The target is the bacterial large ribosomal subunit protein uL29.

Target sequence: MSKIADFKELTIKELEARKSELRHEAFNLRIQQQGGQLEKPHLLRSIRRDAARIETVLAEKRNAAKSAK

Starting antibody Fv, numbered sequentially along each chain: VH: EVKLVESGGGLVKPGGSLKLSCAASGFNFSLYKMSWVRQTADKRLEWVASILFSEYTYYSGSVKGRFTISRDIARNILYLQMSSLRSEDTAMYYCARIGLIDLGTDYWGQGTLVTVSA VL: DVVVTQTPLSLPVSLGDQASISCRSSQSLVDPEGNNRLEWYLQKPGQSPKLLIYKASNRASGVPDRFSGSGSGTDFTLKISRVEAEDLGVYYCFQGTFYPYTFGGGTKLEIK

All structures and effects described here come from computation, and none has been measured by experiment.

## Variant 1: light G96D

Light G96D leaves the antibody an equally good binder in the prediction. This CDR-L3 position hydrogen bonds to target H24 through its backbone, which aspartate can do as well as glycine. Light R37 loses its hydrogen bond to target S20 at no evident cost. The starting design remains the incumbent, the best design so far.

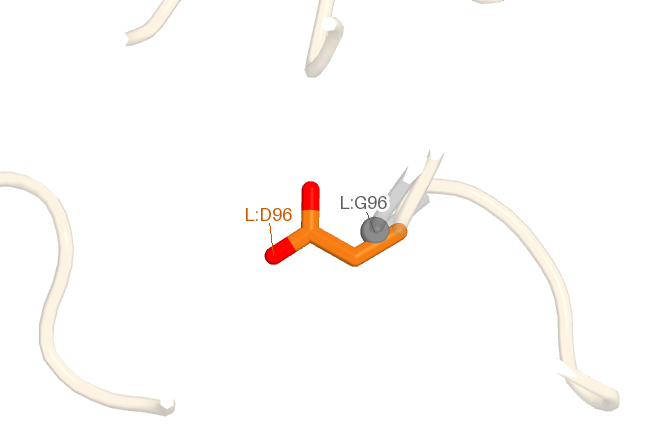
Light G96D, with no target residue near enough to draw; close-ups show the old side chain in gray, the new one in orange and target residues in blue. Here and below, any dashes link polar atoms that lie close in one sampled model; the description keeps to bonds found in a majority of the models.

## Variant 2: heavy Y32H/S54Y/Y56F, light R37Y

Predicted affinity for the target after heavy Y32H/S54Y/Y56F with light R37Y is essentially unchanged. In CDR-H2, heavy S54 only grazes target E25, whereas tyrosine reaches target M1, L43, S46, I47 and D50 and hydrogen bonds to D50 and the S46 backbone. Heavy F56 keeps target L29 and L43 but lets go of E25, and heavy H32 makes no lasting contact.

Light Y37 preserves arginine's contacts with target S20 and H24 but cannot form its salt bridge to E21. Gains and losses may cancel, and the incumbent stays.

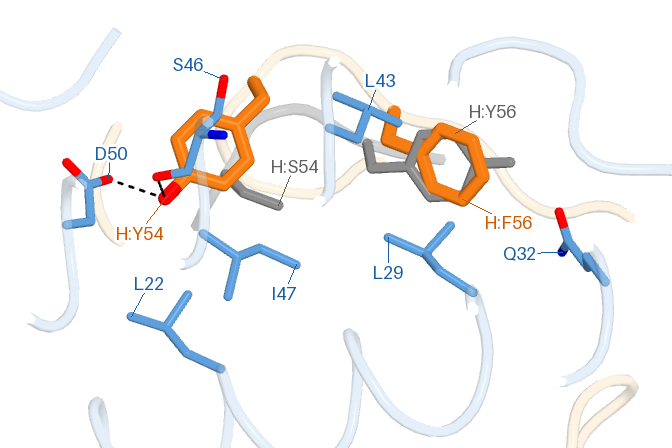
Heavy S54Y/Y56F with target L22, L29, Q32, L43, S46, I47 and D50.

## Variant 3: heavy Y56T

For this binder, heavy Y56T is predicted to help binding. Tyrosine lies against target E25, L29 and L43, while the smaller threonine only brushes L43. Elsewhere, heavy S30 gains a hydrogen bond to target D6. Since local contact shrinks, one inference is that the bulky ring hampers the fit of the surrounding loops. Heavy Y56T is carried forward in the new incumbent.

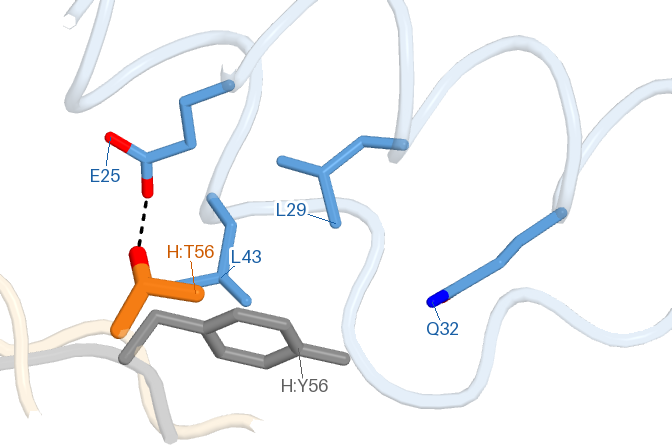
Heavy Y56T with target E25, L29, Q32 and L43.

## Variant 4: light F98Y

Light F98Y leaves the modelled binder about as good as the incumbent. Either ring in CDR-L3 rests on target F27 and I31, a hydrophobic patch suited to an aromatic side chain. The added hydroxyl finds no partner, and the substitution is not kept.

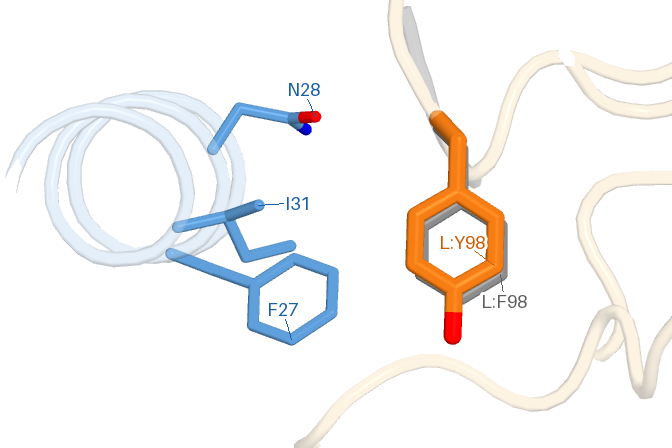
Light F98Y with target F27, N28 and I31.

## Variant 5: heavy N28V/D102S, light R37K/Y99S

Computed affinity after heavy N28V/D102S with light R37K/Y99S is reduced. In CDR-H1, valine cannot replace the hydrogen bonds from heavy N28 to target D6 and E9. In CDR-H3, serine gives up the contact of heavy D102 with target A17. Light K37 holds target H24 but loses S20 and E21, while light S99 keeps both the backbone bond and the packing at target N28.

Heavy K33 also loses its salt bridge to target E21. The loss of polar contacts is a plausible cause, though no single substitution can be blamed. The incumbent stands.

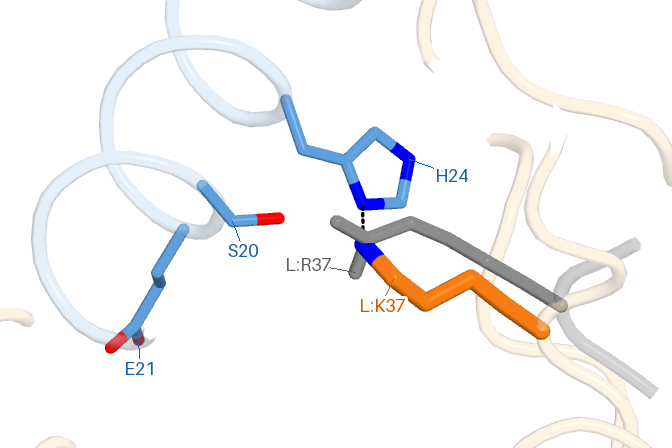
Light R37K with target S20, E21 and H24.

## Variant 6: heavy L31F/L52K/F53Y, light P32V

Heavy L31F/L52K/F53Y with light P32V is expected to hinder binding. Heavy F31 trades leucine's packing on target D6 and F7 for E9, keeping L10 and the backbone bond to R18. Heavy Y53 retains target F7 and R18 but loses E21 and L22.

Heavy K52 adds a salt bridge to target E25, and light V32 touches R23 as well as F27. These gains may fail to offset a poorer fit around target F7 and L22, but the four effects cannot be separated. None is kept.

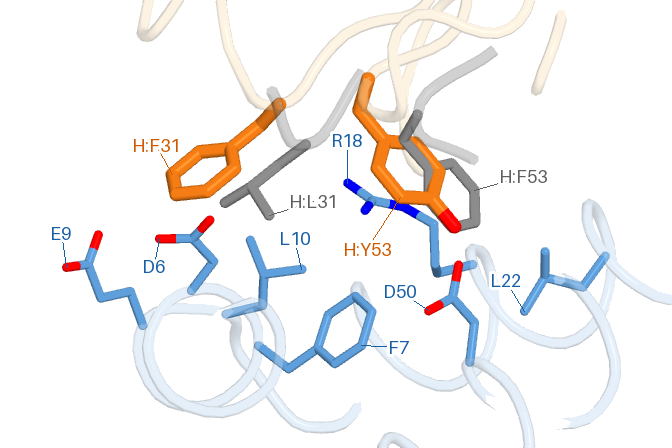
Heavy L31F/F53Y with target D6, F7, E9, L10, R18, L22 and D50.

## Variant 7: heavy Y58N

Heavy Y58N gives a binder predicted to be on a par with the incumbent. The CDR-H2 tyrosine covers target E25 and L29, whereas asparagine offers a hydrogen bond to E25, apparently a fair exchange. CDR-H3 contacts also move from target A17 and E21 toward K13 and E14. Tyrosine is retained.

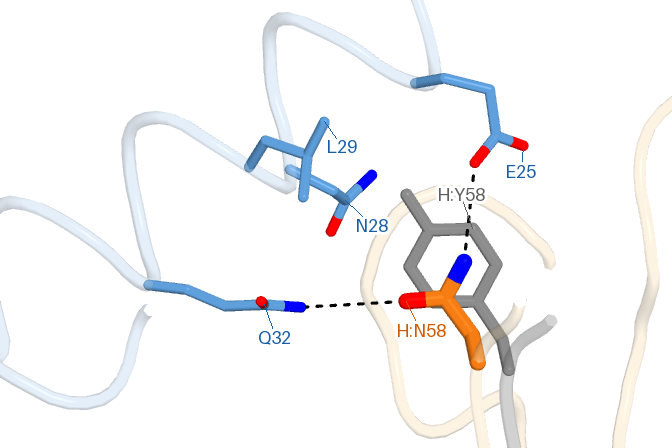
Heavy Y58N with target E25, N28, L29 and Q32.

## Variant 8: heavy Y32Q

Modelled affinity after heavy Y32Q is about the same. The CDR-H1 tyrosine leans on target R18, which glutamine hardly reaches, and light Y101 picks up a hydrogen bond to target H24. The ring seems to contribute little, and the incumbent is unchanged.

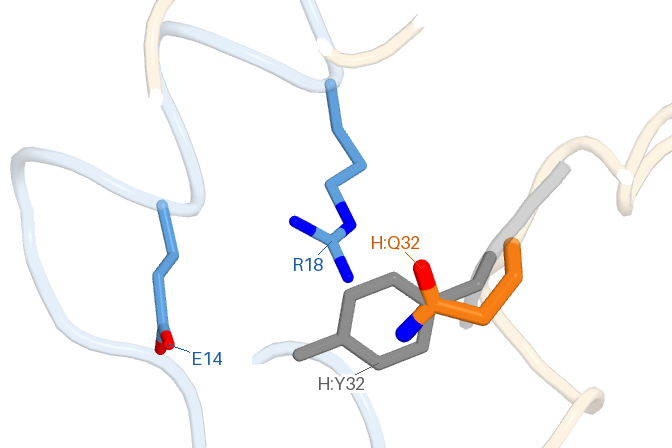
Heavy Y32Q with target E14 and R18.

## Variant 9: heavy N28T/K33E, light R37Q/F98Q

In the prediction, heavy N28T/K33E with light R37Q/F98Q hinders binding. Heavy K33E replaces a salt bridge to target E21 with a nearby negative charge, which should repel it. Light Q37 loses arginine's hold on E21 too, along with S20 and H24. Heavy T28 drops the bonds to target D6 and E9, and light Q98 keeps I31 but leaves F27. Every substitution removes something, so any could contribute, and all are discarded.

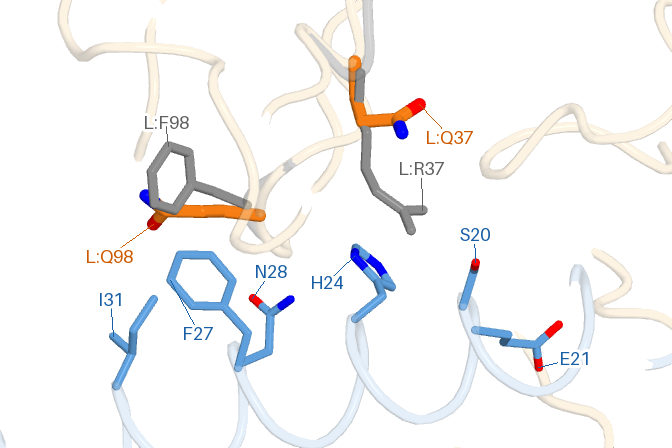
Light R37Q/F98Q with target S20, E21, H24, F27, N28 and I31.

## Variant 10: heavy I98V

Heavy I98V makes the antibody a stronger binder in the model. Neither side chain at this CDR-H3 position has a lasting target contact, but the binding pose shifts. Heavy L100 moves from target E21 to E14, and heavy I101 settles against K13 and E14. Heavy D102 leaves target A17, and heavy S30 loses its bond to D6.

The effect is presumably indirect. Similar CDR-H3 contacts appear without benefit in variant 7, so they do not explain it alone. This variant becomes the incumbent.

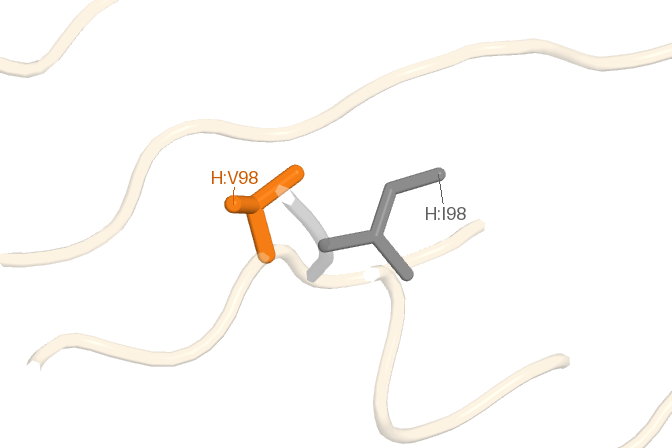
Heavy I98V, with no target residue close enough to be drawn.

## Variant 11: heavy S30N/T56H/L103A, light V30L

Predicted affinity after heavy S30N/T56H/L103A with light V30L is improved. Heavy N30 hydrogen bonds to target D6, where the shorter serine has no steady contact. Heavy H56 keeps threonine's packing on target L43, adds packing on E25 and hydrogen bonds to E25 and S46. Its compact polar ring seems well matched to this mixed surface.

Heavy A103 gives up most of leucine's contact with target A17 and E21, and heavy K33 loses its salt bridge to E21. Light position 30 stays off the target. The new hydrogen bonds may outweigh the losses, but the gain belongs to the set, and all four substitutions are carried forward.

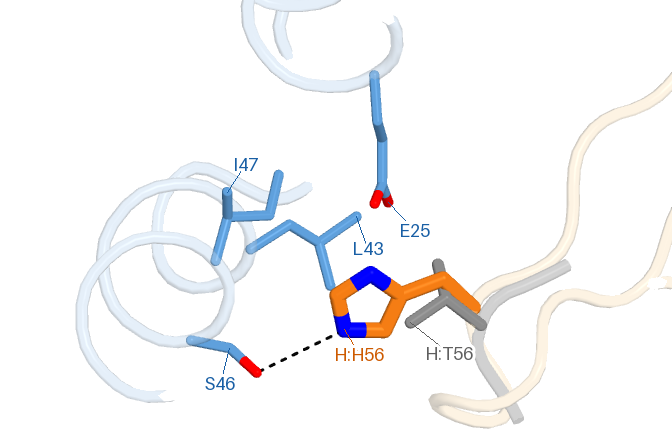
Heavy T56H with target E25, L43, S46 and I47.

## Variant 12: light Y99G

For this binder, light Y99G is predicted to hinder binding severely. Glycine preserves the backbone hydrogen bond to target N28 but has no side chain to pack against it. Light Y101 also loses its bond to target H24, and heavy H56 its packing on E25. Beyond the lost packing, glycine's flexibility may loosen CDR-L3. The incumbent keeps its tyrosine.

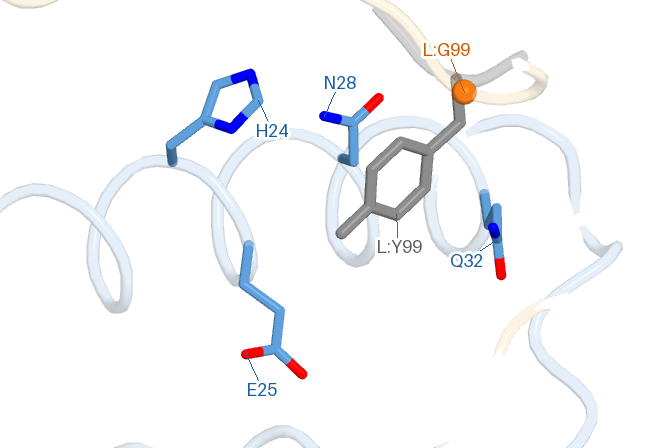
Light Y99G with target H24, E25, N28 and Q32.

## Variant 13: heavy L100V

Heavy L100V leaves a weaker predicted binder. Leucine in CDR-H3 rests on target E14, and valine touches both E14 and R18, so the contacts do not account for the decline. Branching next to the backbone may suit the loop less well. Leucine stays.

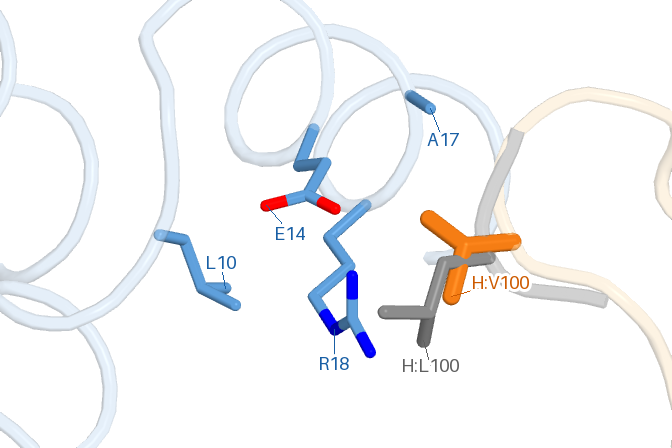
Heavy L100V with target L10, E14, A17 and R18.

## Variant 14: heavy N30D/H56L, light R37Q/T97N

Computed affinity after heavy N30D/H56L with light R37Q/T97N is sharply reduced. Heavy D30 loses the hydrogen bond to target D6, as might be expected between two acids. Heavy L56 packs on target L43 and I47 but cannot make histidine's bonds to E25 and S46. Light Q37 loses target S20 and E21 and only skims H24.

Light N97 adds hydrogen bonds to target H24, but polar links are broken at several separate sites, which probably matters more. The incumbent is retained.

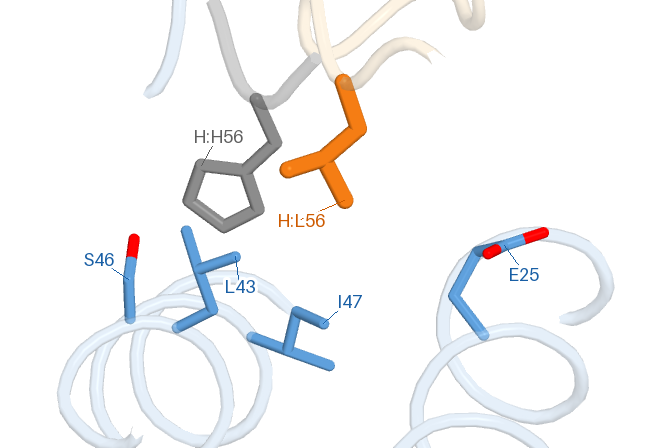
Heavy H56L with target E25, L43, S46 and I47.

## Variant 15: light R37K

On its own, light R37K is predicted to hinder binding. The CDR-L1 arginine hydrogen bonds to target S20, pairs with E21 and packs on H24, whereas lysine only hydrogen bonds to H24. Heavy N28 and N30 also lose their bonds to target E9 and D6.

Positive charge alone is evidently insufficient. Tyrosine, tolerated within variant 2, shares arginine's ability to reach S20 while lying against H24, which suggests that a flat, hydrogen-bonding group matters here. Arginine is kept.

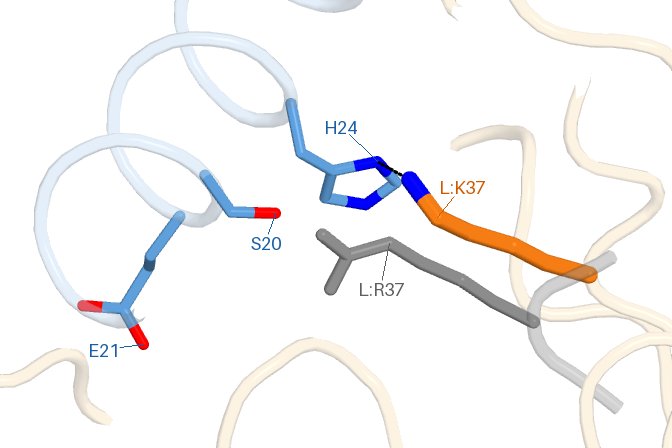
Light R37K with target S20, E21 and H24.

## Variant 16: heavy H56Y

Heavy H56Y, which restores the starting residue, leaves the modelled binder weaker. Tyrosine packs on target L43, S46 and I47 and hydrogen bonds to D50 and the backbone of S46 and I47, but it abandons E25. Heavy L52 also loses E25, and heavy F53 loses R18 and L22, although new salt bridges form to target K3 and E25. As in variant 3, the larger ring appears to compromise the fit of its neighbours. The incumbent stands.

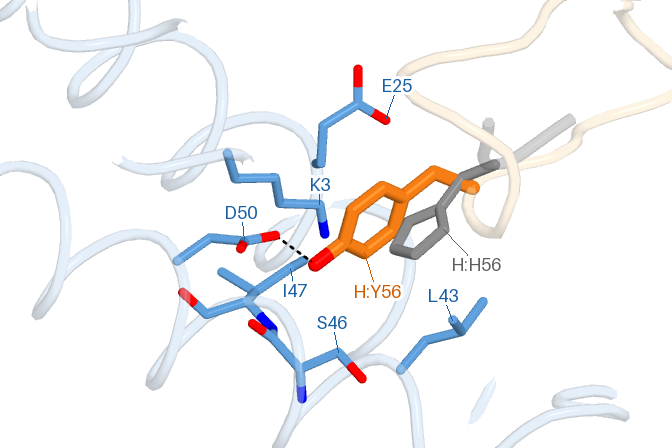
Heavy H56Y with target K3, E25, L43, S46, I47 and D50.

## The final design and what the target favors

The best design is variant 11, which differs from the start by heavy S30N/Y56H/I98V/L103A and light V30L. It is predicted to bind far better than the starting design, with a confidently modelled interface.

Final sequence: VH: EVKLVESGGGLVKPGGSLKLSCAASGFNFNLYKMSWVRQTADKRLEWVASILFSEHTYYSGSVKGRFTISRDIARNILYLQMSSLRSEDTAMYYCARVGLIDAGTDYWGQGTLVTVSA VL: DVVVTQTPLSLPVSLGDQASISCRSSQSLLDPEGNNRLEWYLQKPGQSPKLLIYKASNRASGVPDRFSGSGSGTDFTLKISRVEAEDLGVYYCFQGTFYPYTFGGGTKLEIK

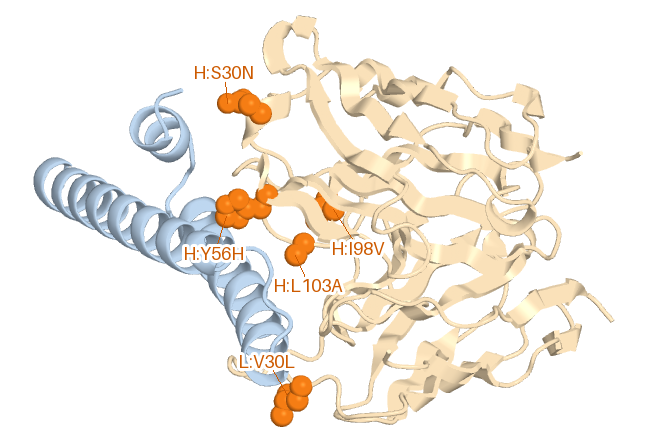
The final complex, with the target in pale blue, the binder in pale orange and side chains that differ from the start as orange spheres.

On the heavy chain, the predictions favor hydrogen-bond donors facing the acidic target residues D6 and E9, supplied by heavy N30 and N28. Beside them, heavy L31 and F53 provide nonpolar packing around target F7, L10, R18 and L22. Heavy position 56 does best with a compact polar residue, histidine in the final design, that spans target E25, S46 and L43. In CDR-H3, valine is preferred to isoleucine at heavy 98 and leucine to valine at heavy 100, with heavy L100 and I101 lying against target E14 and I101 also against K13.

On the light chain, the predictions favor R37 across target S20, E21 and H24, an aromatic ring at position 98 over target F27 and I31, and Y99 against target N28. Light E33 pairs with target R23, and the CDR-L3 backbone hydrogen bonds to target H24 and N28.

The modelled results argue against glycine at light 99, lysine at light 37 and tyrosine at heavy 56. Glutamine at light 37 and acids facing target D6 or E21 also look unfavorable, though they appear only in combined variants. Extra contacts are no guarantee of better predicted binding, particularly when neighbouring residues lose theirs.